Mutational analysis of a minibinder designed against porphobilinogen deaminase

The target is porphobilinogen deaminase, an enzyme of tetrapyrrole biosynthesis, from a Planctomycetota bacterium; the sequence used may represent a single domain. The site is an alanine-rich helical surface bordered by strands and loops, and an 82-residue minibinder lays its own strands across it. Every structure and effect on binding described here is a computational prediction, and none has been measured.

Target sequence: MTDRLFRLATRASPLALWQARLVAHALRRRHAGLQVTLVPIVSSGDADRSTTLYESSTVGMFVKEIQAAVLSGDADAGVHSCKDLPTASPAGLVLSAMLARADPRDALVGGDLATLPDGALIGTSSLRRQLQLARLRPDLRFAPIRGNVDTRLRKITQGEYQATVLAMAGLTRLGLARSARASALDPFDACVPAPGQGVIAVDCRTSDRRARWLLGAIDHHETRAAATIERAVLAALHGGCSLPLGCYAWREGGRWNLVASLGVDGVIRHRLRIDGTAAELPINAIARLAGR

Starting binder sequence: MIKLIFFNKNFYAQLEKFEDDKGNILYILVILYIKDGHLYIREPFIFVDPKGRITRIREFRIIMDEDGYVIYESYELYKFKN

This is the structural model for those sequences.
């Protein structure tokens, strides 16, 4: 009976739980009789105590508690937003599935970029988002915004911020895209998405052949290729949490496409749009983005 | 921090060195190359103690074909006792 049980570690936030339920649904559709349960992991302090040489105060710190639960055997797999994963996974884990990619675009909530008032305050701590929006509207101001999606939307309605930026995938998955009146941002002209944005990634222990088999059935090859290309570029340009990189790859017909945007010294210095084979794109992108 | 970069049409390599206040060193290499139409991605992390001894190496490797299929993926950790 326990060999029909499969446990998914996840953050306890509404979006994280929604993503974990989607993974559970995908697993149940592919494996009759599989009993998939969620193991919510409560973050103890949102990454303020991870002090590795390259991981201090990075997005990867939120991921560590889920990965620890998988490594310890408290769960069979961990569910992540791929954009939150470091390119350097811990030893003993493998990314066994990436689900079909949702809308990778960012969304502006609270108004259209063109119609925001002069000096509008935009809630975001992301340099990737800040620098790309500032390129189009240099008058915008930026400040951190905290809370789950609902809390952030209330802060817009109450006038604390004029707008915020959220991923379209998160809004859509929570059923909020229409009610929030989200304005999708063009993935090249306005805001190039973060590497892996819109992708749900699932890791498990490398030694766990059962978990790898079960998860392999829900892996989406084209999504994995896109994320692999984007994350290879991120890895080569890795600057920790301060690197304002957008990188988005997609297949159209028989060709792969890539757009990227890189901030240097507080401004967008490099923007590119290239195409080619999946194998060529990462090196070609890195060469252009590094200014070499 | 030290950063060294080399690249051409079919190859990219980057080495970064990080050192903490106790003398521990982390080398991060990113190596990409194209061979027979396949992209090889290697990212070794090399951990060195204050006495200059390698204590562990972690590397993940990805091989992706021309069409974007990931055909190989591994995550390896080697620990050294000094």
């Amino acid at each position: 009976m326990t060999d029909r049980l499969f446990r998914l570690a996840t953050r306890a936030s509404p979006l994280a739980l929604w993503q974990a339920r989607l993974v559970a649904h995908a697993l149940r559709r592919r494996h009759a009789g599989l009993q998939v349960t969620l193991v919510p992991i409560v973050s103890s302090g949102d990454a303020d105590r991870s002090t590795t040489l390259y991981e201090s105060s990075t997005v990867g710190m939120f991921v560590k508690e889920i990965q620890a639960a998988v490594l310890s055997g408290d769960a069979d797999a961990g569910v992540h937003s791929c954009k939150d994963l470091p390119t350097a996974s811990p030893a003993g884990l493998v990314l066994s599935a990436m689900l079909a990619r949702a809308d990778p675009r960012d969304a502006l909530v609270g108004g259209d970029l063109a119609t925001l008032p002069d000096g509008a305050l935009i809630g975001t701590s992301s340099l990737r988002r800040q620098l790309q929006l500032a390129r189009l509207r240099p008058d915008l101001r930026f400040a951190p915004i905290r809370g789950n999606v609902d809390t952030r939307l209330r802060k817009i309605t109450q006038g604390e911020y004029q707008a915020t930026v959220l991923a379209m995938a998160g809004l859509t998955r929570l059923g909020l895209a229409r009610s929030a009146r989200a304005s999708a941002l063009d993935p090249f002209d306005a805001c190039v998405p973060a590497p892996g944005q819109g992708v749900i990634a699932v890791d498990c222990r490398t030694s766990d052949r059962r978990a790898r088999w079960l998860l392999g059935a829900i892996d989406h090859h084209e999504t994995r290729a896109a994320a692999t290309i984007e994350r290879a570029v991120l890895a080569a340009l890795h600057g920790g949490c301060s690197l304002p990189l957008g990188c988005y790859a997609w297949r159209e017909g028989g060709r792969w496409n890539l757009v990227a945007s890189l901030g240097v010294d507080g401004v967008i210095r490099h923007r590119l749009r290239i195409d080619g084979t999946a194998a060529e794109l990462p090196i070609n992108a890195i060469a252009r983005l590094a200014g070499r | 921090m030290i950063k060294l970069i080399f690249f051409n049409k079919n190859f990219y390599a980057q080495l970064e060195k990080f050192e903490d206040d106790k003398g521990n060193i982390l080398y991060i290499l990113v190596i990409l190359y194209i061979k027979d139409g396949h992209l090889y991605i290697r990212e070794p992390f090399i951990f060195v103690d204050p006495k200059g001894r390698i204590t562990r190496i972690r590397e993940f490797r990805i091989i992706m074909d021309e069409d974007g299929y990931v055909i190989y993926e591994s995550y390896e950790l080697y620990k050294f006792k000094n």

The first trial introduces Leu32Asp into the binder's third strand and gives a poorer predicted binder than the starting design. Leu32 rests against the target's Ile283 and Ile286, whereas the mutant cannot be placed reliably on the target. Burying a carboxylate among these hydrocarbon side chains is probably costly. The starting sequence remains the working design, the best so far, on which each trial is built and against which it is judged.

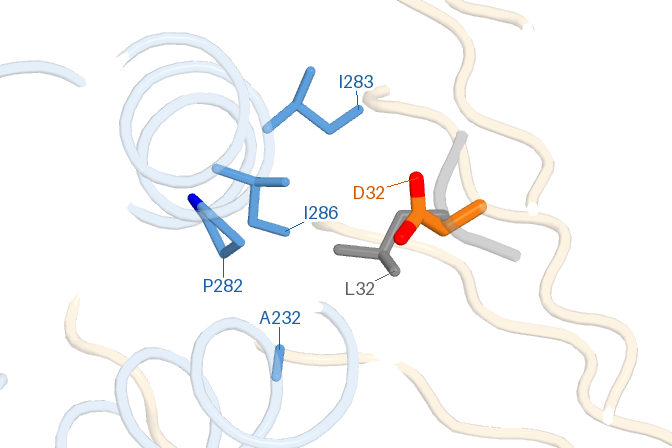
Leu32Asp overlaid on the earlier pose near target Ile283 and Ile286, with the old side chain gray, the new one orange and target residues blue. The close-ups each come from a single predicted structure, whose polar contacts are dashed; the text goes by what most predictions agree on, which may be fewer bonds.

Arg58Thr, in the fifth strand, ranks about the same and is not retained. The arginine only grazes the target loop from Ala88 to Ala91, and threonine makes no consistent contact, so little appears to be lost.

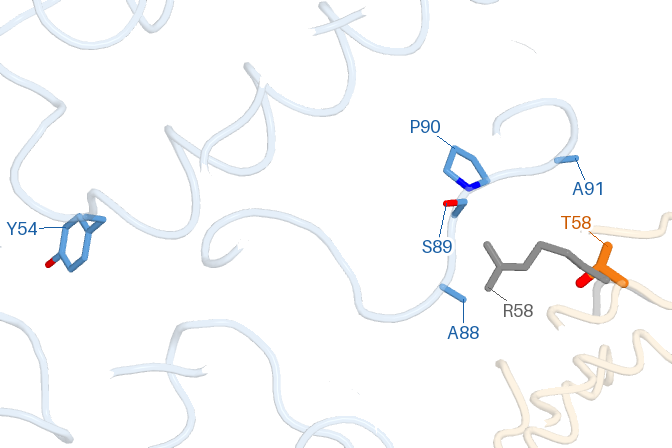
Arg58Thr beside target Tyr54 and the loop from Ala88 to Ala91.

In the third strand, Ile34Trp ranks far lower and is discarded. Isoleucine fits against target Ala279, Glu280 and Ile283, but with tryptophan no dependable binding arrangement emerges. The bulky indole may be hard to accommodate in this otherwise unchanged interface.

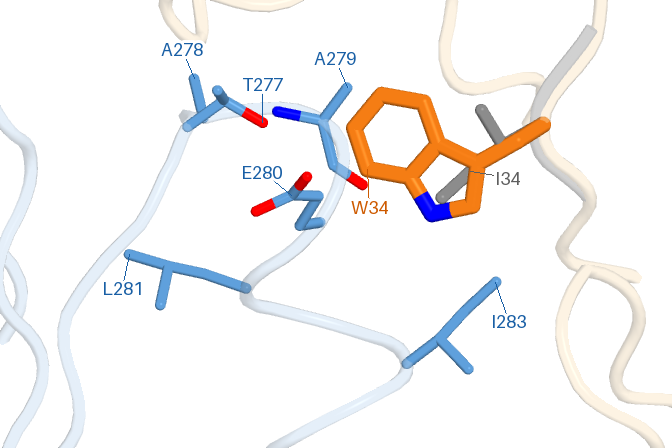
Ile34Trp overlaid on the earlier pose near target Ala279, Glu280 and Ile283.

The next trial pairs Ile34Trp with Val30Tyr on the same strand, and ranks level with the working design. Tyr30 keeps valine's contacts with target Ala235 and Ala236 and adds Ala232, hydrogen bonding to its backbone, while Trp34 touches only Glu280. Elsewhere, binder Arg58 settles against target Ala91, but binder Gln14, Phe60 and Val70 lose contacts. Tyrosine seems to offset the tryptophan's penalty, perhaps by seating the binder differently, although it is not tested alone. Neither mutation is kept.

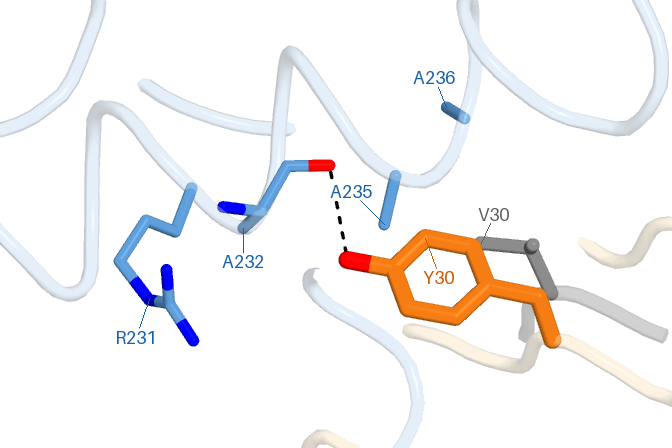
Val30Tyr with target Arg231, Ala232, Ala235 and Ala236.

Leu77Phe, in the sixth strand, is predicted to be harmless. The larger ring turns a glancing approach to target Ala91 into direct packing, but this brings no evident advantage, and leucine stays.

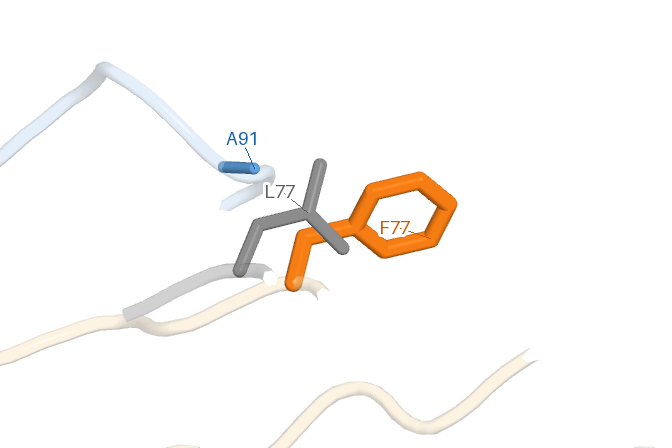
Leu77Phe beside target Ala91.

Tyr12Phe, in the second strand, yields a better predicted binder and enters the working design. Both rings lie against target Ala236 and Ile286, so the contacts alone do not explain the gain. Removing the hydroxyl plausibly avoids stripping water from a polar group in a nonpolar setting.

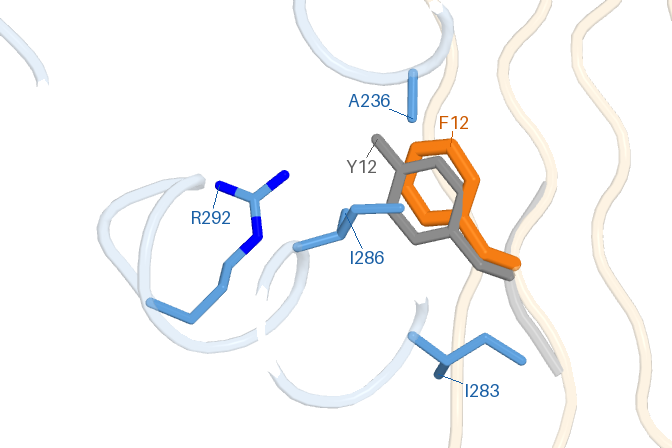
Tyr12Phe with target Ala236, Ile283, Ile286 and Arg292.

With Phe7Met, in the first strand, the ranking is essentially unchanged. Methionine preserves the contact with target Ala287 and exchanges Arg292 for Ile286. Either hydrophobic side chain appears adequate, and phenylalanine remains.

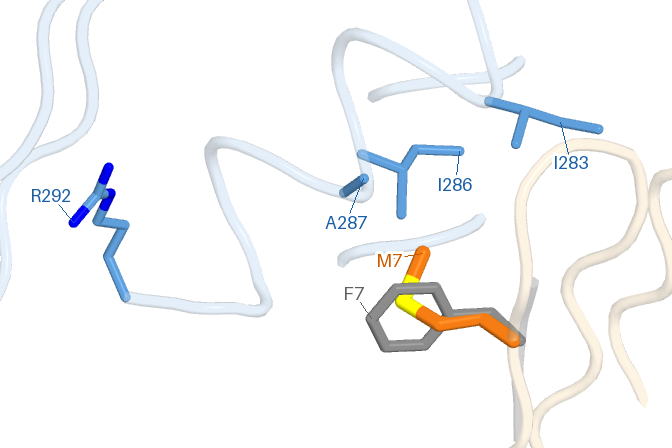
Phe7Met near target Ile286, Ala287 and Arg292.

Ile5Glu, on the same strand, is predicted to be neutral and is set aside. Isoleucine hardly reaches target Arg292, whereas glutamate forms a salt bridge with it, and other binder residues gain contacts with target Tyr54 and Glu55. These additions bring no net benefit, possibly because an exposed ion pair must compete with water.

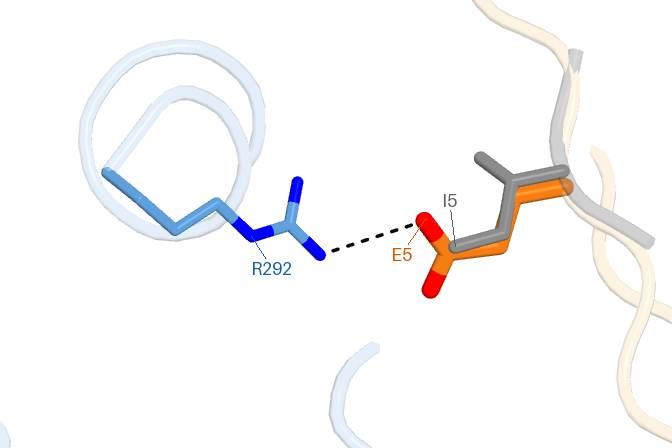
Ile5Glu beside target Arg292.

Glu73Gln and Leu77Glu, made together in the sixth strand, rank higher, and both are carried forward. Residue 73 still lies against target Val94 but trades its salt bridge with Arg224 for a hydrogen bond to the Leu95 backbone. An amide can donate as well as accept hydrogen bonds, which may suit this target strand. Neither leucine nor glutamate at position 77 holds a persistent contact in this comparison, though glutamate should tolerate exposure better. The gain cannot be assigned to either mutation alone.

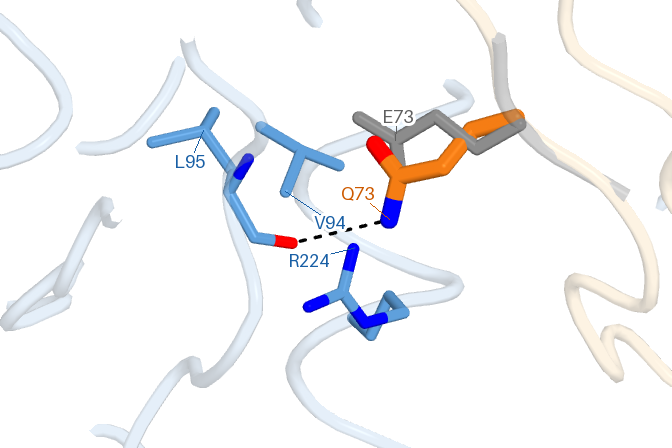
Glu73Gln with target Val94, Leu95 and Arg224.

Ile41Trp, in the fourth strand, is predicted to be helpful and is adopted. Isoleucine only skims target Thr228 and Ala232. Tryptophan packs against both and extends to Arg231 and Ala235 on the helix and Thr87 on the neighboring loop. The broad indole probably fills space that was left vacant, outweighing the loss in this model of binder Gln14's hydrogen bond to target Ala236.

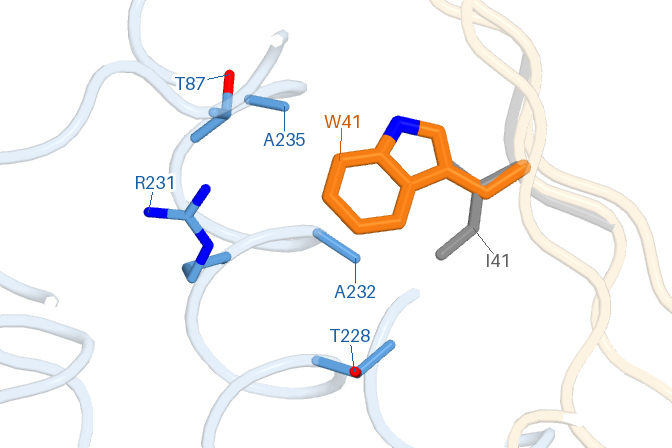
Ile41Trp among target Thr87, Thr228, Arg231, Ala232 and Ala235.

Tyr75Ala, in the sixth strand, ranks higher and joins the working design. Tyrosine contacts target Ser89 and Val94; alanine gives up Val94, but its backbone now hydrogen bonds to that of target Gly92. Binder Phe60 also gains target Ser89, while binder Met64 loses Ile229. The small side chain may let the strand approach the target loop closely enough for the main chains to pair.

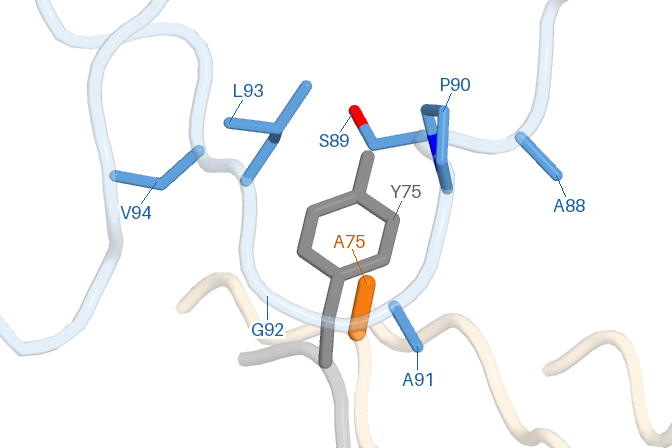
Tyr75Ala beside the target segment from Ala88 to Val94, including Gly92.

Gln14Arg, in the second strand, leaves the ranking about where it was. Glutamine's hydrogen bond to the target Ala236 backbone is present again in the working design. Arginine extends this bonding to the backbones of Ala235 and His238 and leans on His238. Meanwhile binder Met64 regains target Ile229 and binder Val30 loses Ala236. The cost of ordering a long, charged side chain may cancel the added bonds, and glutamine is kept.

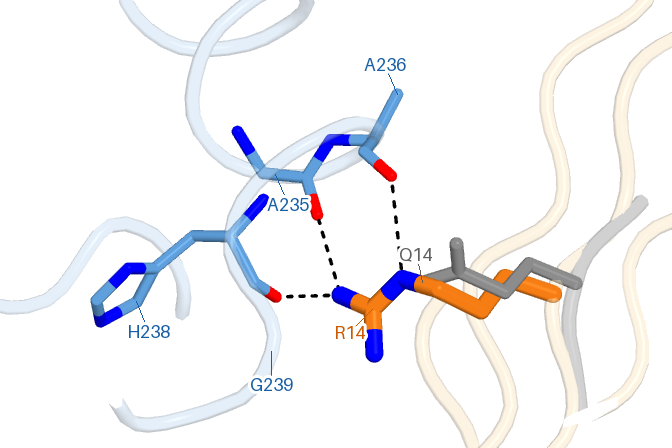
Gln14Arg with target Ala235, Ala236, His238 and Gly239.

Asn10Gly, in a binder loop, is predicted to be harmless but is not taken up. Either residue merely brushes target Ile283, consistent with a peripheral position, and a new contact between binder Phe7 and Ile283 makes no apparent difference.

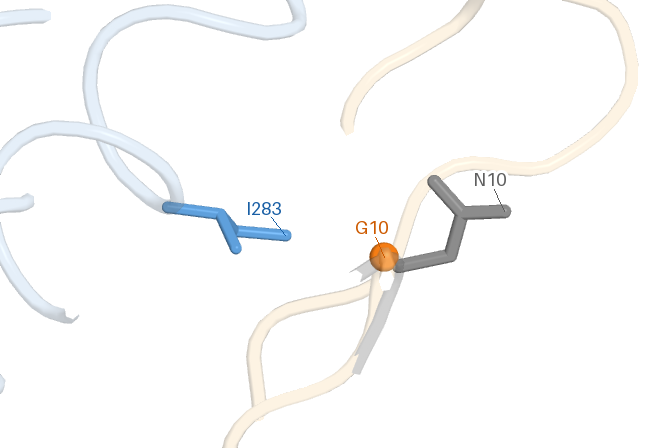
Asn10Gly near target Ile283.

Back in the third strand, Ile34Leu ranks on a par with the working design, which keeps isoleucine. Leucine maintains the contacts with target Glu280 and Ile283 and adds Ala279, while binder Val30 loses Ala236. An aliphatic side chain of equal size seems interchangeable here.

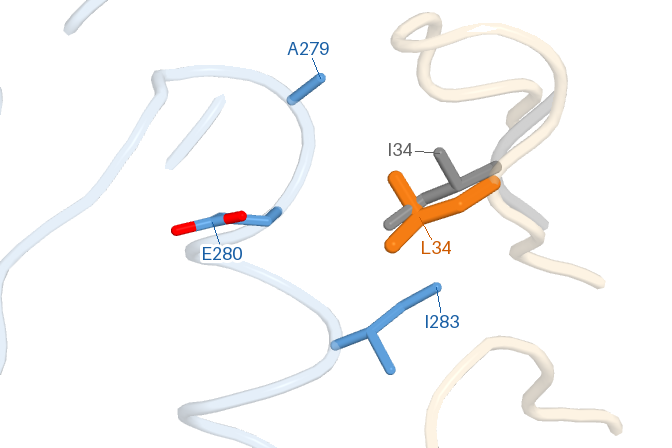
Ile34Leu with target Ala279, Glu280 and Ile283.

Combining the loop mutations Asn10Gly and Tyr69Arg gives neither a better nor a poorer predicted binder, and both are dropped. Gly10 stays at the fringe of target Ile283, and Arg69 lies against target His221 as tyrosine does, suggesting that this contact does not require an aromatic ring.

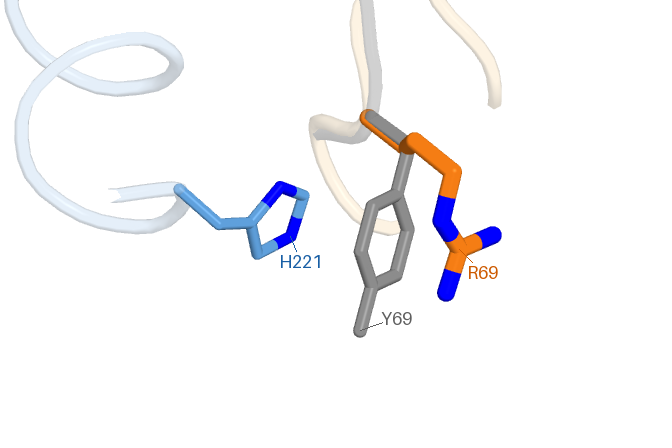
Tyr69Arg beside target His221.

The best design overall carries Tyr12Phe, Ile41Trp, Glu73Gln, Tyr75Ala and Leu77Glu. It is a far better predicted binder than the starting design, and its interface is modelled with confidence.

Final binder sequence: MIKLIFFNKNFFAQLEKFEDDKGNILYILVILYIKDGHLYWREPFIFVDPKGRITRIREFRIIMDEDGYVIYQSAEEYKFKN

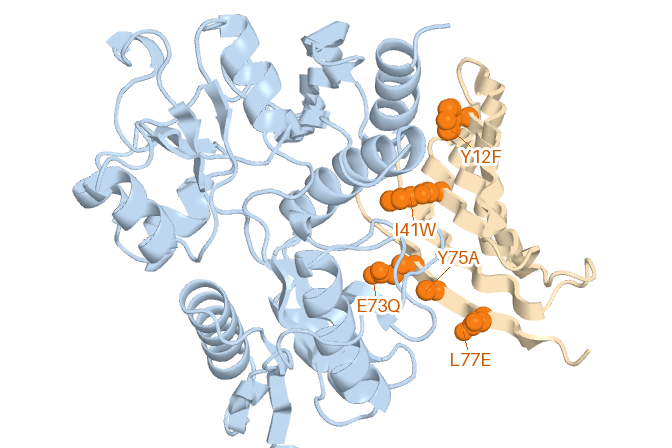
The final complex, with the target pale blue, the binder pale orange and side chains that differ from the start as orange spheres.

Against the target's helices, the predictions favor a hydrophobic binder face with side chains sized to the available space. Phe12, Val30, Leu32, Ile34 and Leu39 cover the surface around target Ala236 and Ile283, while Trp41 spans from the Ala232 helix to the Thr87 loop. Position 12 prefers a ring without a hydroxyl, position 41 benefits from a large aromatic group, and position 34 accepts isoleucine or leucine. Binder Ile62, Met64 and Val70 pack around target Thr228, and binder Glu66 and Asp67 hydrogen bond through their backbones, although these positions, like Leu39, are untested.

Along the target segment from Ser89 to Leu95, the predictions favor close approach and hydrogen bonds to the backbone. This means a small residue at binder position 75 and glutamine at 73, the latter supported only together with Glu77, which touches target Ala91 in the final model. They argue against aspartate at 32, and against tryptophan at 34 unless Tyr30 accompanies it. Extra polar contacts from positions 5 and 14 bring no predicted gain in binding.